# A nanobody against a bacterial DUF3224 domain-containing protein

The starting design is a 119-residue nanobody that lays its CDR3 loop across the strands of its target, a bacterial DUF3224 domain-containing protein.

Target sequence: MSVRTMAILTIFCLSTWLTASAESGKETNMNTAQSQTEPRTRAKAKITVQNSEAKPYDQTVSPALVEIRLSETFTGGIDGESPVRALQVLRDDKSACLVSAQRFSGKLGGRQGTFVLQGSETVENGKIKATWFVIPGSGTSDLSGLRGEGGFDGDFGKGSDGWLDYWFE

Starting nanobody: EVQLVESGGGLVKPGGSLRLSCAASGFTLSKYASFWFRQAPGKEREFVSAIYSDGSTYYADSVKGRFTISRDNAKNSLYLQMNSLRAEDTAVYYCVTLIVSGHYGILYWGQGTLVTVSS

Backbone model:
């Protein structure tokens, strides 16, 4: 694994930080011509779980750590299938904290291809707060150059509503 | 409402056997991974056994060959057959299910059932 992977994460965190703090000083360029001039399209989907599997890999002390494997079906403006791997810290207070990666295959806004989403999720007081973004460079076929960010929410034990605000480079 | 209710604990002599039961309600047990954990007095909870949705099973080294996890889908119930019991198996045993929705799961714990192995 090259040092370039760390540089990608640094760029992502910096962009988020600059967006969160920007009211004055337009020199902080999420205003860059690429980000600010690209129209974004929102796609939405219902997300249903087809399979689930949790395998502990560190349960000798609390909190336990588990790997979760899922298959998901997306229906709507995001339409296709996505195997998921997640790593979750398991707490016994019904909260959740996890990260995930998944390859989507299907259509996004009518464009056929694949892409990879990286996700982060917390659950507190029964409310899901999840974000994900398209890994830059992961889009294929009609989705080449895809960028995007979004998330999902839902009630535990039911399907989820997801969205992606996307654009092309 | 998700519930897990354990039963079958009790006092047993070393070398004896017990079968723990866990009745699940409010969800389909076989859709998710289920576990037995135990906690001895003054110690942290420890993993005992797992059965995954595909039926594969896993055991802690300390119980391998002596304990058997199983599931009865018609009764929506999880079991732990404990053979060749030792004093160090004395603990409260918890039935646990990882219910998953979307990208995450929540552990649901039963109230526990006490197993005491003593002469």
């Amino acid at each position: 694994m090259s040092v370039r992977t760390m540089a990608i994460l640094t760029i992502f965190c910096l962009s988020t930080w600059l967006t969160a703090s920007a009211e004055s000083g337009k020199e902080t360029n999420m205003n860059t011509a690429q980000s600010q001039t690209e129209p974004r399209t929102r796609a939405k989907a219902k997300i249903t779980v087809q399979n689930s599997e949790a395998k502990p890999y560190d349960q000798t002390v609390s909190p336990a750590l588990v790997e979760i494997r899922l298959s998901e079906t997306f229906t709507g403006g995001i339409d296709g299938e996505s195997p998921v791997r997640a790593l979750q810290v398991l707490r016994d207070d019904k909260s959740a904290c996890l990260v995930s990666a998944q390859r989507f295959s299907g259509k996004l806004g009518g464009r056929q291809g694949t892409f990879v989403l990286q996700g982060s999720e917390t659950v507190e007081n029964g409310k899901i707060k999840a974000t994900w973004f398209v890994i830059p460079g992961s889009g294929t076929s009609d989705l080449s150059g895809l960028r995007g960010e979004g998330g999902f929410d839902g009630d535990f034990g039911k399907g989820s509503d997801g969205w992606l605000d996307y654009w092309f480079e | 409402e998700v519930q897990l209710v354990e039963s079958g604990g009790g006092l047993v002599k070393p070398g004896g056997s017990l079968r723990l039961s866990c009745a699940a309600s409010g969800f389909t047990l076989s859709k998710y991974a289920s576990f037995w954990f135990r906690q001895a007095p003054g110690k942290e909870r420890e993993f005992v056994s797992a059965i995954y949705s595909d039926g594969s099973t896993y055991y802690a080294d300390s119980v391998k060959g002596r304990f058997t996890i199983s599931r009865d889908n018609a009764k929506n119930s999880l079991y732990l057959q404990m053979n060749s019991l030792r004093a160090e198996d004395t603990a409260v045993y918890y039935c646990v299910t990882l219910i998953v929705s979307g990208h995450y799961g929540i552990l649901y714990w039963g109230q526990g059932t006490l197993v005491t192995v003593s002469s």

Numbering is sequential along each chain, without an antibody scheme. In CDR3, binder His103 lies against target Glu72, Val84, Trp132 and Phe152, while several of its neighbours gather around target Phe156. Binder Phe35 in CDR1 and Tyr52 in CDR2 meet target Pro56, and the framework reaches target Gln59 and Asp92.

However plausible, all structures and binding effects here are computed, not measured. Every edit is to the binder, and each mutant is built on the running best, initially the starting design.

## CDR3 and its neighbouring loops

Is the Y32Q, G102K, Y104W mutant predicted to show enhanced affinity over the running best? Binder Tyr32 grazes target Ser52, and Gly102 grazes target Val49, Leu70 and Glu72. Tyr104 rests against target Ala96, Leu98, Glu121, Val123, Ile128 and Phe156.

Prediction: No, diminished. No reliable pose emerges. The larger CDR3 side chains may crowd the site, but no single edit can be blamed.

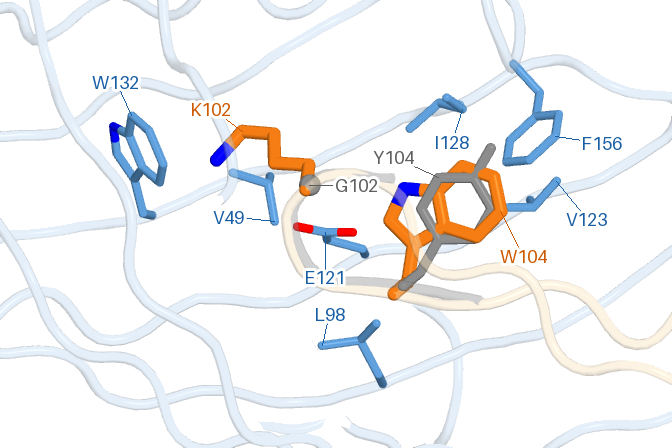
Y104W and G102K, with old side chains gray, new ones orange, and target residues including Val49, Val123 and Phe156 blue. These views use one predicted model apiece and draw its polar contacts as dashes; a bond that most other predictions lack is treated as absent in the text.

Is predicted binding lower or higher after H103M? Besides its packing contacts, binder His103 hydrogen-bonds to target Gln102.

Prediction: Lower. The mutant cannot be placed with confidence. Methionine lacks histidine's polar nitrogens, which this partly polar pocket probably needs.

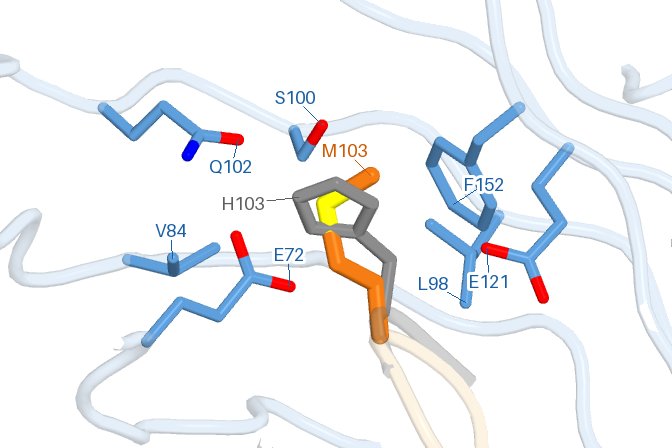
H103M among target Glu72, Gln102, Glu121 and Phe152.

Is modelled binding impaired by K31I, A33M and V100W? Binder Lys31 and Ala33 lightly touch target Ser52 and Ala54, respectively, and Val100 sits against target Ser52.

Prediction: Yes, impaired. The pose is uncertain. Added bulk beside this target strand is a possible cause, though the edits are not separated.

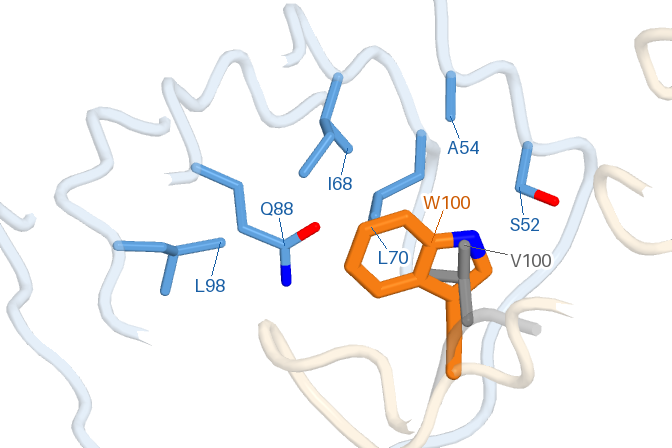
V100W near target Ser52, Ala54, Ile68 and Leu70.

Is S101N expected to compromise binding relative to the running best? Binder Ser101 touches target Phe156 and hydrogen-bonds to the backbone of target Gly157.

Prediction: No, it roughly matches it. Asn101 keeps the ring contact but loses the hydrogen bond, suggesting that this bond is dispensable.

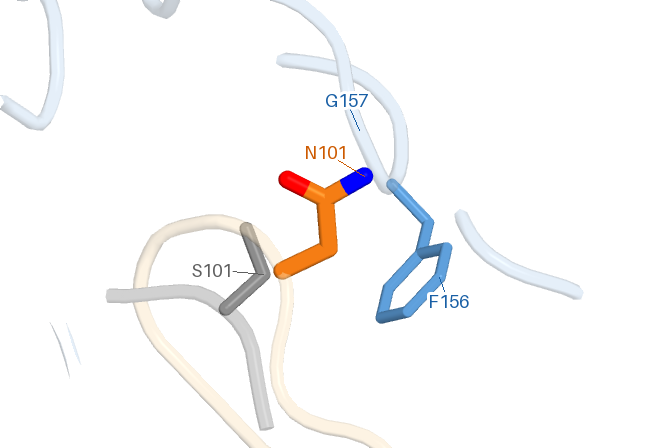
S101N beside target Phe156 and Gly157, with the old binder laid onto the new pose.

Does Y52I make the nanobody a weaker predicted binder? Its Tyr52 lies along target Glu53, Lys55 and Pro56.

Prediction: No, binding is essentially unchanged. Ile52 still covers target Lys55 and Pro56, so a nonpolar side chain without a ring seems sufficient.

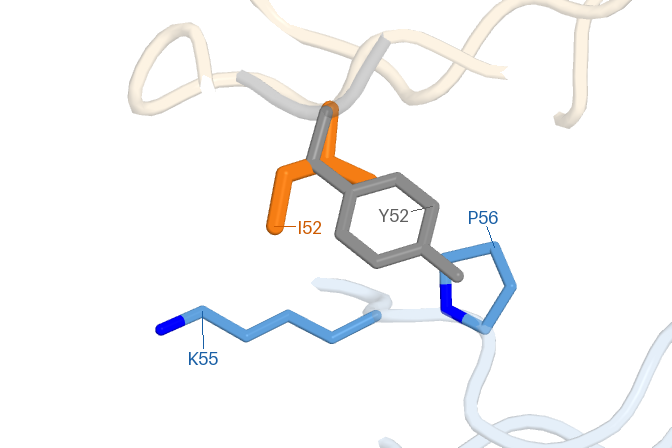
Y52I beside target Lys55 and Pro56, with the old binder laid onto the new pose.

Does the D54E, L98I, Y104R mutant show enhanced computed affinity? Binder Asp54 skims target Glu53, binder Leu98 meets target Ala54 and Leu90, and Tyr104 occupies the largely nonpolar patch around target Val123.

Prediction: No, diminished. There is no dependable pose to inspect. Arginine may suit that patch poorly, although either other edit could contribute.

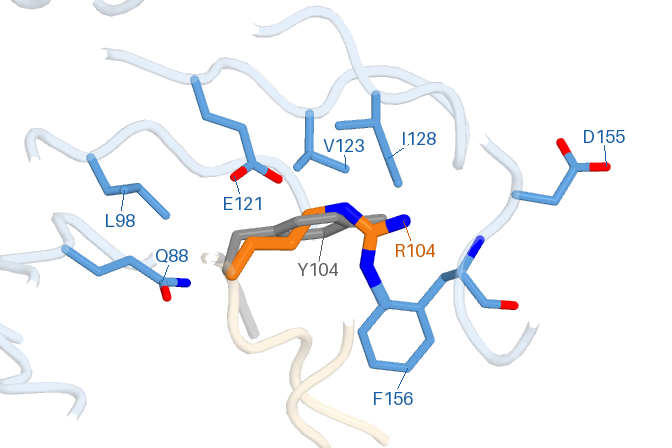
Y104R among target Leu98, Glu121, Val123 and Phe156.

Is expected binding lower or higher after Y52Q, V100E and I106H? Binder Tyr52 contacts target Glu53, Lys55 and Pro56, Val100 contacts target Ser52, and Ile106 contacts target Lys94 and Phe156.

Prediction: Lower. The new contacts cannot be established. Each edit makes a packing residue more polar, which may be the cost. The starting design remains the running best.

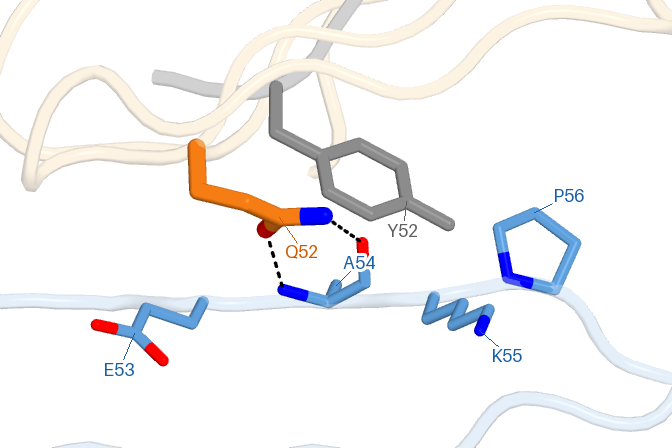
Y52Q alongside target Glu53, Lys55 and Pro56.

## The target's Phe156 loop and Glu53 strand

Is predicted binding impaired by G102N? Binder Gly102, lacking a side chain, only brushes target Val49, Leu70 and Glu72.

Prediction: Not at all; it's enhanced. Asn102 hydrogen-bonds to target Ser160 and to the backbone of target Asp155, Gly157 and Gly159. Its small amide, both donor and acceptor, probably anchors CDR3 to this loop. Binder Val100 and Tyr104 also gain hydrogen bonds, to target Ser52 and Gly126 respectively. G102N is carried forward.

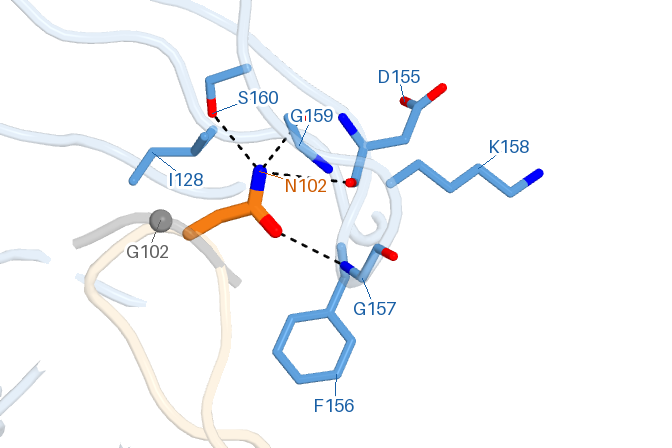
G102N beside target Asp155, Gly157, Gly159 and Ser160.

Does S53N compromise modelled binding relative to the running best? Binder Ser53 hydrogen-bonds to target Glu53.

Prediction: No, it about matches it. Asn53 makes only glancing contact with target Ser52 and Glu53, so the lost bond appears to matter little. Serine stays.

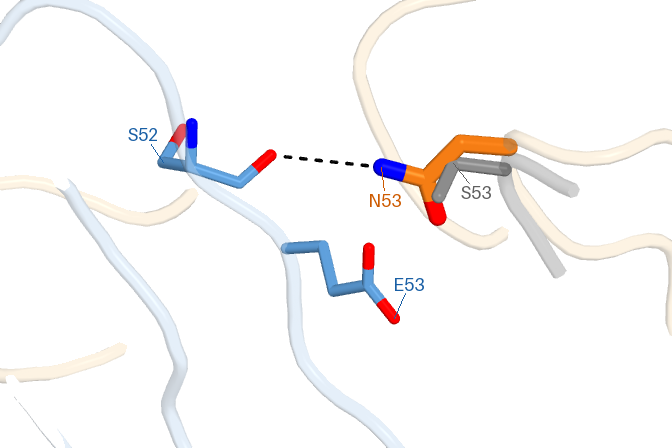
S53N next to target Ser52 and Glu53.

Are F35I, Y52R and S56D predicted to make this a weaker binder? Binder Phe35 leans on target Pro56, Tyr52 covers target Lys55 and Pro56, and Ser56 just reaches target Lys55.

Prediction: Yes, weaker. Ile35 leaves the proline, and Asp56 has no lasting contact. Arg52 hydrogen-bonds to the backbone of target Pro56 but brings positive charge close to target Lys55. Repulsion and lost packing may both contribute.

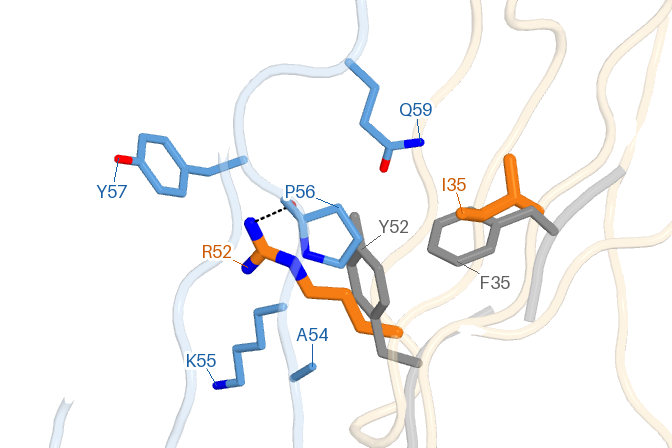
Y52R and F35I around target Lys55, Pro56 and Gln59.

Is the L98R mutant expected to show enhanced affinity over the running best? Binder Leu98 nestles against target Ala54, Val66 and Leu90.

Prediction: No, greatly diminished. No trustworthy pose results. Burying a long, charged side chain among these nonpolar residues is the likely penalty.

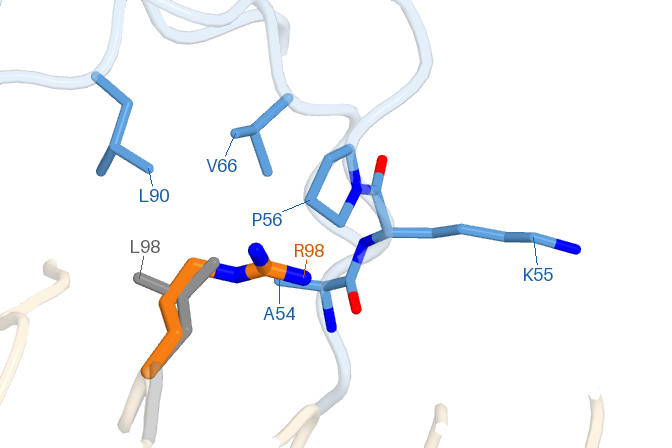
L98R near target Ala54, Val66 and Leu90, with the mutant laid onto the earlier design's pose.

## The pocket at target Glu72 and its surroundings

Is computed binding lower or higher after H103K, G105A and I106V? In the running best, binder His103 touches target Leu70, Val84 and Phe152 and hydrogen-bonds to target Glu72, Gln102 and Glu121. The backbone of Gly105 bonds to target Gln88, and Ile106 rests on target Phe156.

Prediction: Higher. Lys103 forms salt bridges with both glutamates while keeping contact with target Val84, Gln102 and Phe152. Ala105 and Val106 retain their predecessors' contacts. Charge pairing is a plausible explanation, but no mutant isolates it. All three edits are carried forward.

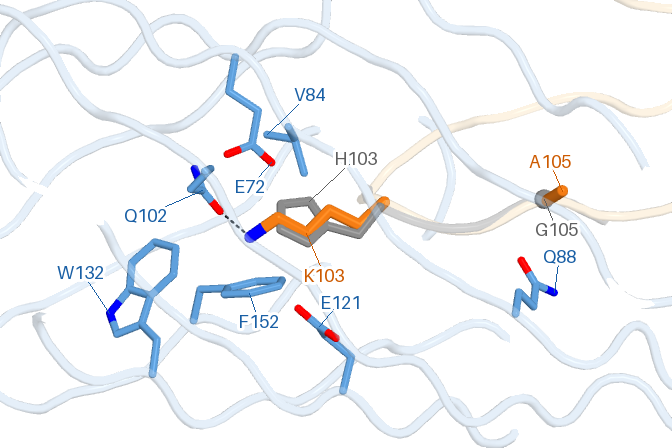
H103K and G105A with target Glu72, Gln88, Gln102 and Glu121.

Is modelled binding impaired by S53R, V100S, K103F and V106Y? Binder Ser53 bonds to target Glu53, and Val100 lies along target Ser52 to Ala54. Lys103 pairs with target Glu72 and Glu121, and Val106 touches target Phe156.

Prediction: Yes, impaired. Arg53 forms a salt bridge with target Glu53, Ser100 bonds to target Ser52, and Tyr106 bonds to the backbone of target Gly126. Phe103 packs widely in the pocket but cannot pair with its glutamates, a loss that may outweigh these gains.

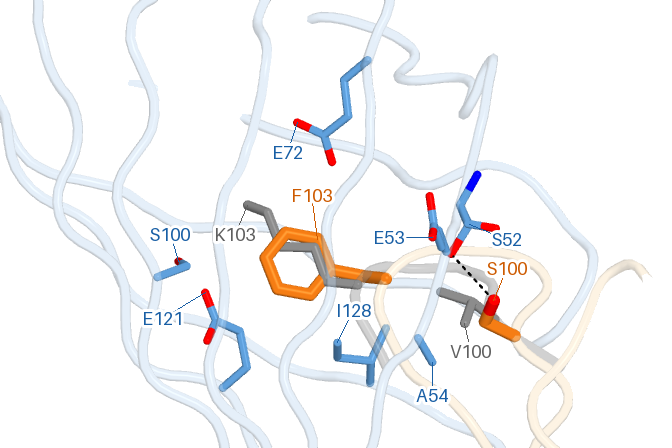
K103F and V100S with target Ser52, Glu72 and Glu121.

Does S53T compromise predicted binding relative to the running best? Binder Ser53 has a hydrogen bond to target Glu53.

Prediction: No, it essentially matches it. Thr53 keeps the bond and adds packing against the same glutamate, apparently too little to matter alone. The running best is unchanged.

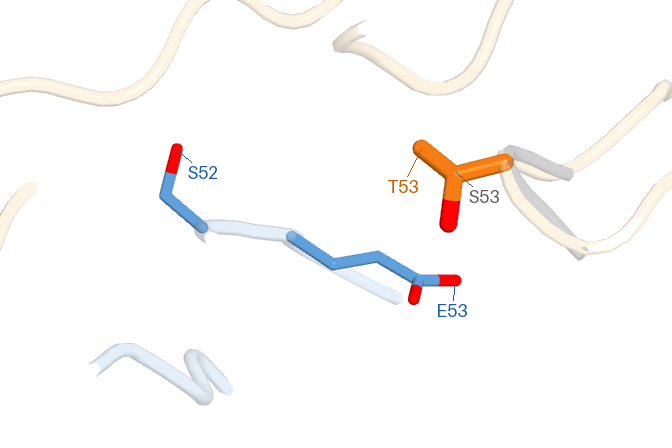
S53T next to target Ser52 and Glu53.

Is N102F expected to make this a weaker binder? Binder Asn102 touches target Phe156 and hydrogen-bonds to target Asp155, Gly157, Gly159 and Ser160.

Prediction: Yes, far weaker. Phe102 lies against target Ile128, Lys158 and Gly159, but the hydrogen bonds are gone. Nonpolar contact seems a poor substitute for them.

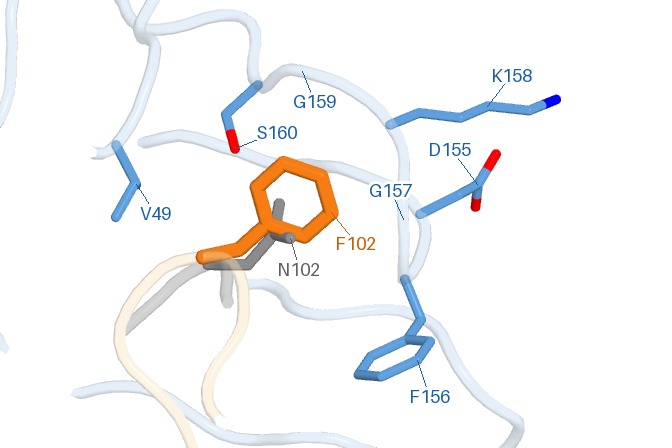
N102F beside the target stretch from Asp155 to Ser160.

## Contacts across the CDR loops

Does the Y52S, S101D, A105P mutant show enhanced predicted affinity? Binder Tyr52 covers target Lys55 and Pro56, Ser101 engages target Phe156 and Gly157, and the backbone of Ala105 hydrogen-bonds to target Gln88.

Prediction: No, sharply diminished. Without a credible pose, the cause is open. Proline restricts the backbone and removes its amide hydrogen, aspartate adds charge beside the target loop, and serine offers little packing surface.

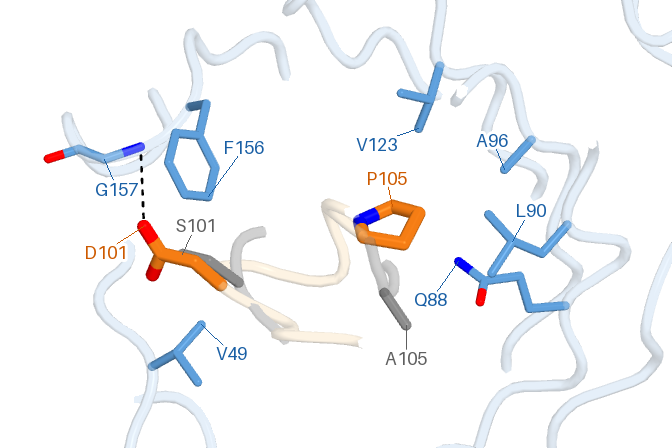
A105P and S101D near target Gln88, Phe156 and Gly157.

Is modelled binding lower or higher after Y32R, D54N and K103V? Binder Tyr32 and Asp54 only graze target Ser52 and Lys55, respectively, whereas Lys103 bridges target Glu72 and Glu121.

Prediction: Lower. Arg32 remains peripheral, Asn54 has no stable contact, and Val103 reaches only target Phe152. Losing the pocket's polar contacts is the likeliest cause, though it is not tested alone here.

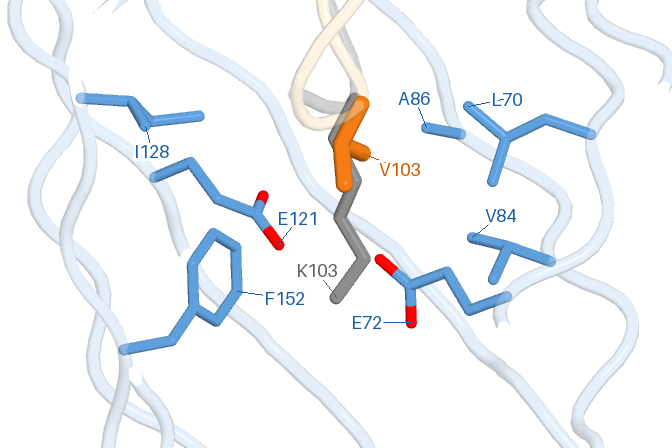
K103V among target Glu72, Val84, Glu121 and Phe152.

Is predicted binding impaired by S53T, Y58E, S101Q and L107A? Binder Ser53 bonds to target Glu53, and Tyr58 has no consistent contact. Ser101 touches target Phe156 and bonds to target Gly157, while Leu107 rests on target Leu90.

Prediction: Not at all; it's enhanced. Thr53 packs against target Glu53 and bonds to it through both backbone and side chain, and binder Ala33 and Tyr52 also meet that glutamate. Gln101 lies against target Phe156 and Gly157, Glu58 remains unengaged, and Ala107 scarcely reaches target Leu90. A closer fit around target Glu53 may help, but S53T alone is neutral, and the contacts do not settle the cause. All four edits are kept.

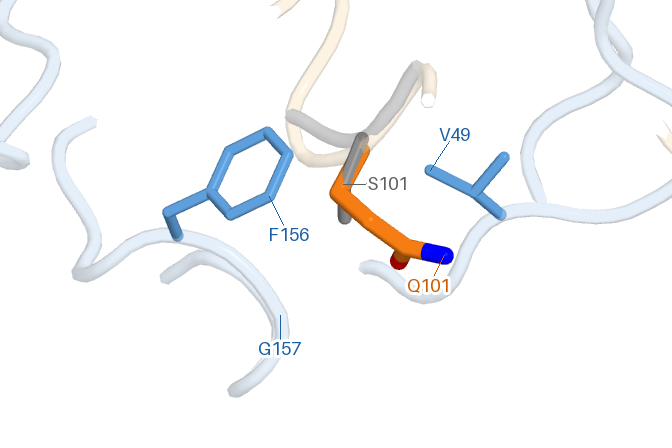
S101Q near target Val49, Phe156 and Gly157.

## The whole interface

The overall best design carries S53T, Y58E, S101Q, G102N, H103K, G105A, I106V and L107A. It is predicted to bind far better than the starting design, and its interface is modelled with confidence.

Final nanobody: EVQLVESGGGLVKPGGSLRLSCAASGFTLSKYASFWFRQAPGKEREFVSAIYTDGSTEYADSVKGRFTISRDNAKNSLYLQMNSLRAEDTAVYYCVTLIVQNKYAVAYWGQGTLVTVSS

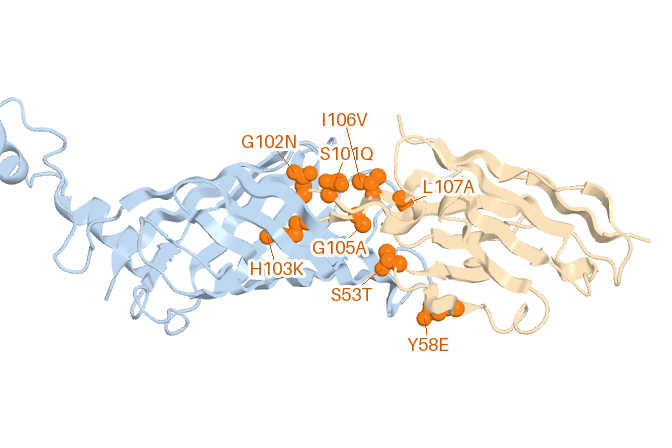
The final complex, with the target pale blue, the binder pale orange, and side chains that differ from the start as orange spheres.

The predictions favor a binder anchored by polar side chains in CDR3: asparagine at 102 to hydrogen-bond with the target loop around Gly157, and lysine at 103 to pair with target Glu72 and Glu121. Around these they favor keeping binder Leu98 against target Ala54, Val100 along target Ser52, and Tyr104 on the nonpolar patch at target Val123 and Phe156, with the backbone at 105 free to bond to target Gln88. The evidence for Lys103 and for positions 100, 104 and 105 comes from combined edits.

There is more latitude at binder position 52 (tyrosine or isoleucine), 53 (serine, threonine or asparagine) and 101 (serine or a neutral amide). The predictions argue most strongly against arginine at 98 and phenylalanine at 102, and consistently against nonpolar replacements at 103. On less direct evidence, they also disfavor positive charge facing target Lys55 and proline at binder position 105.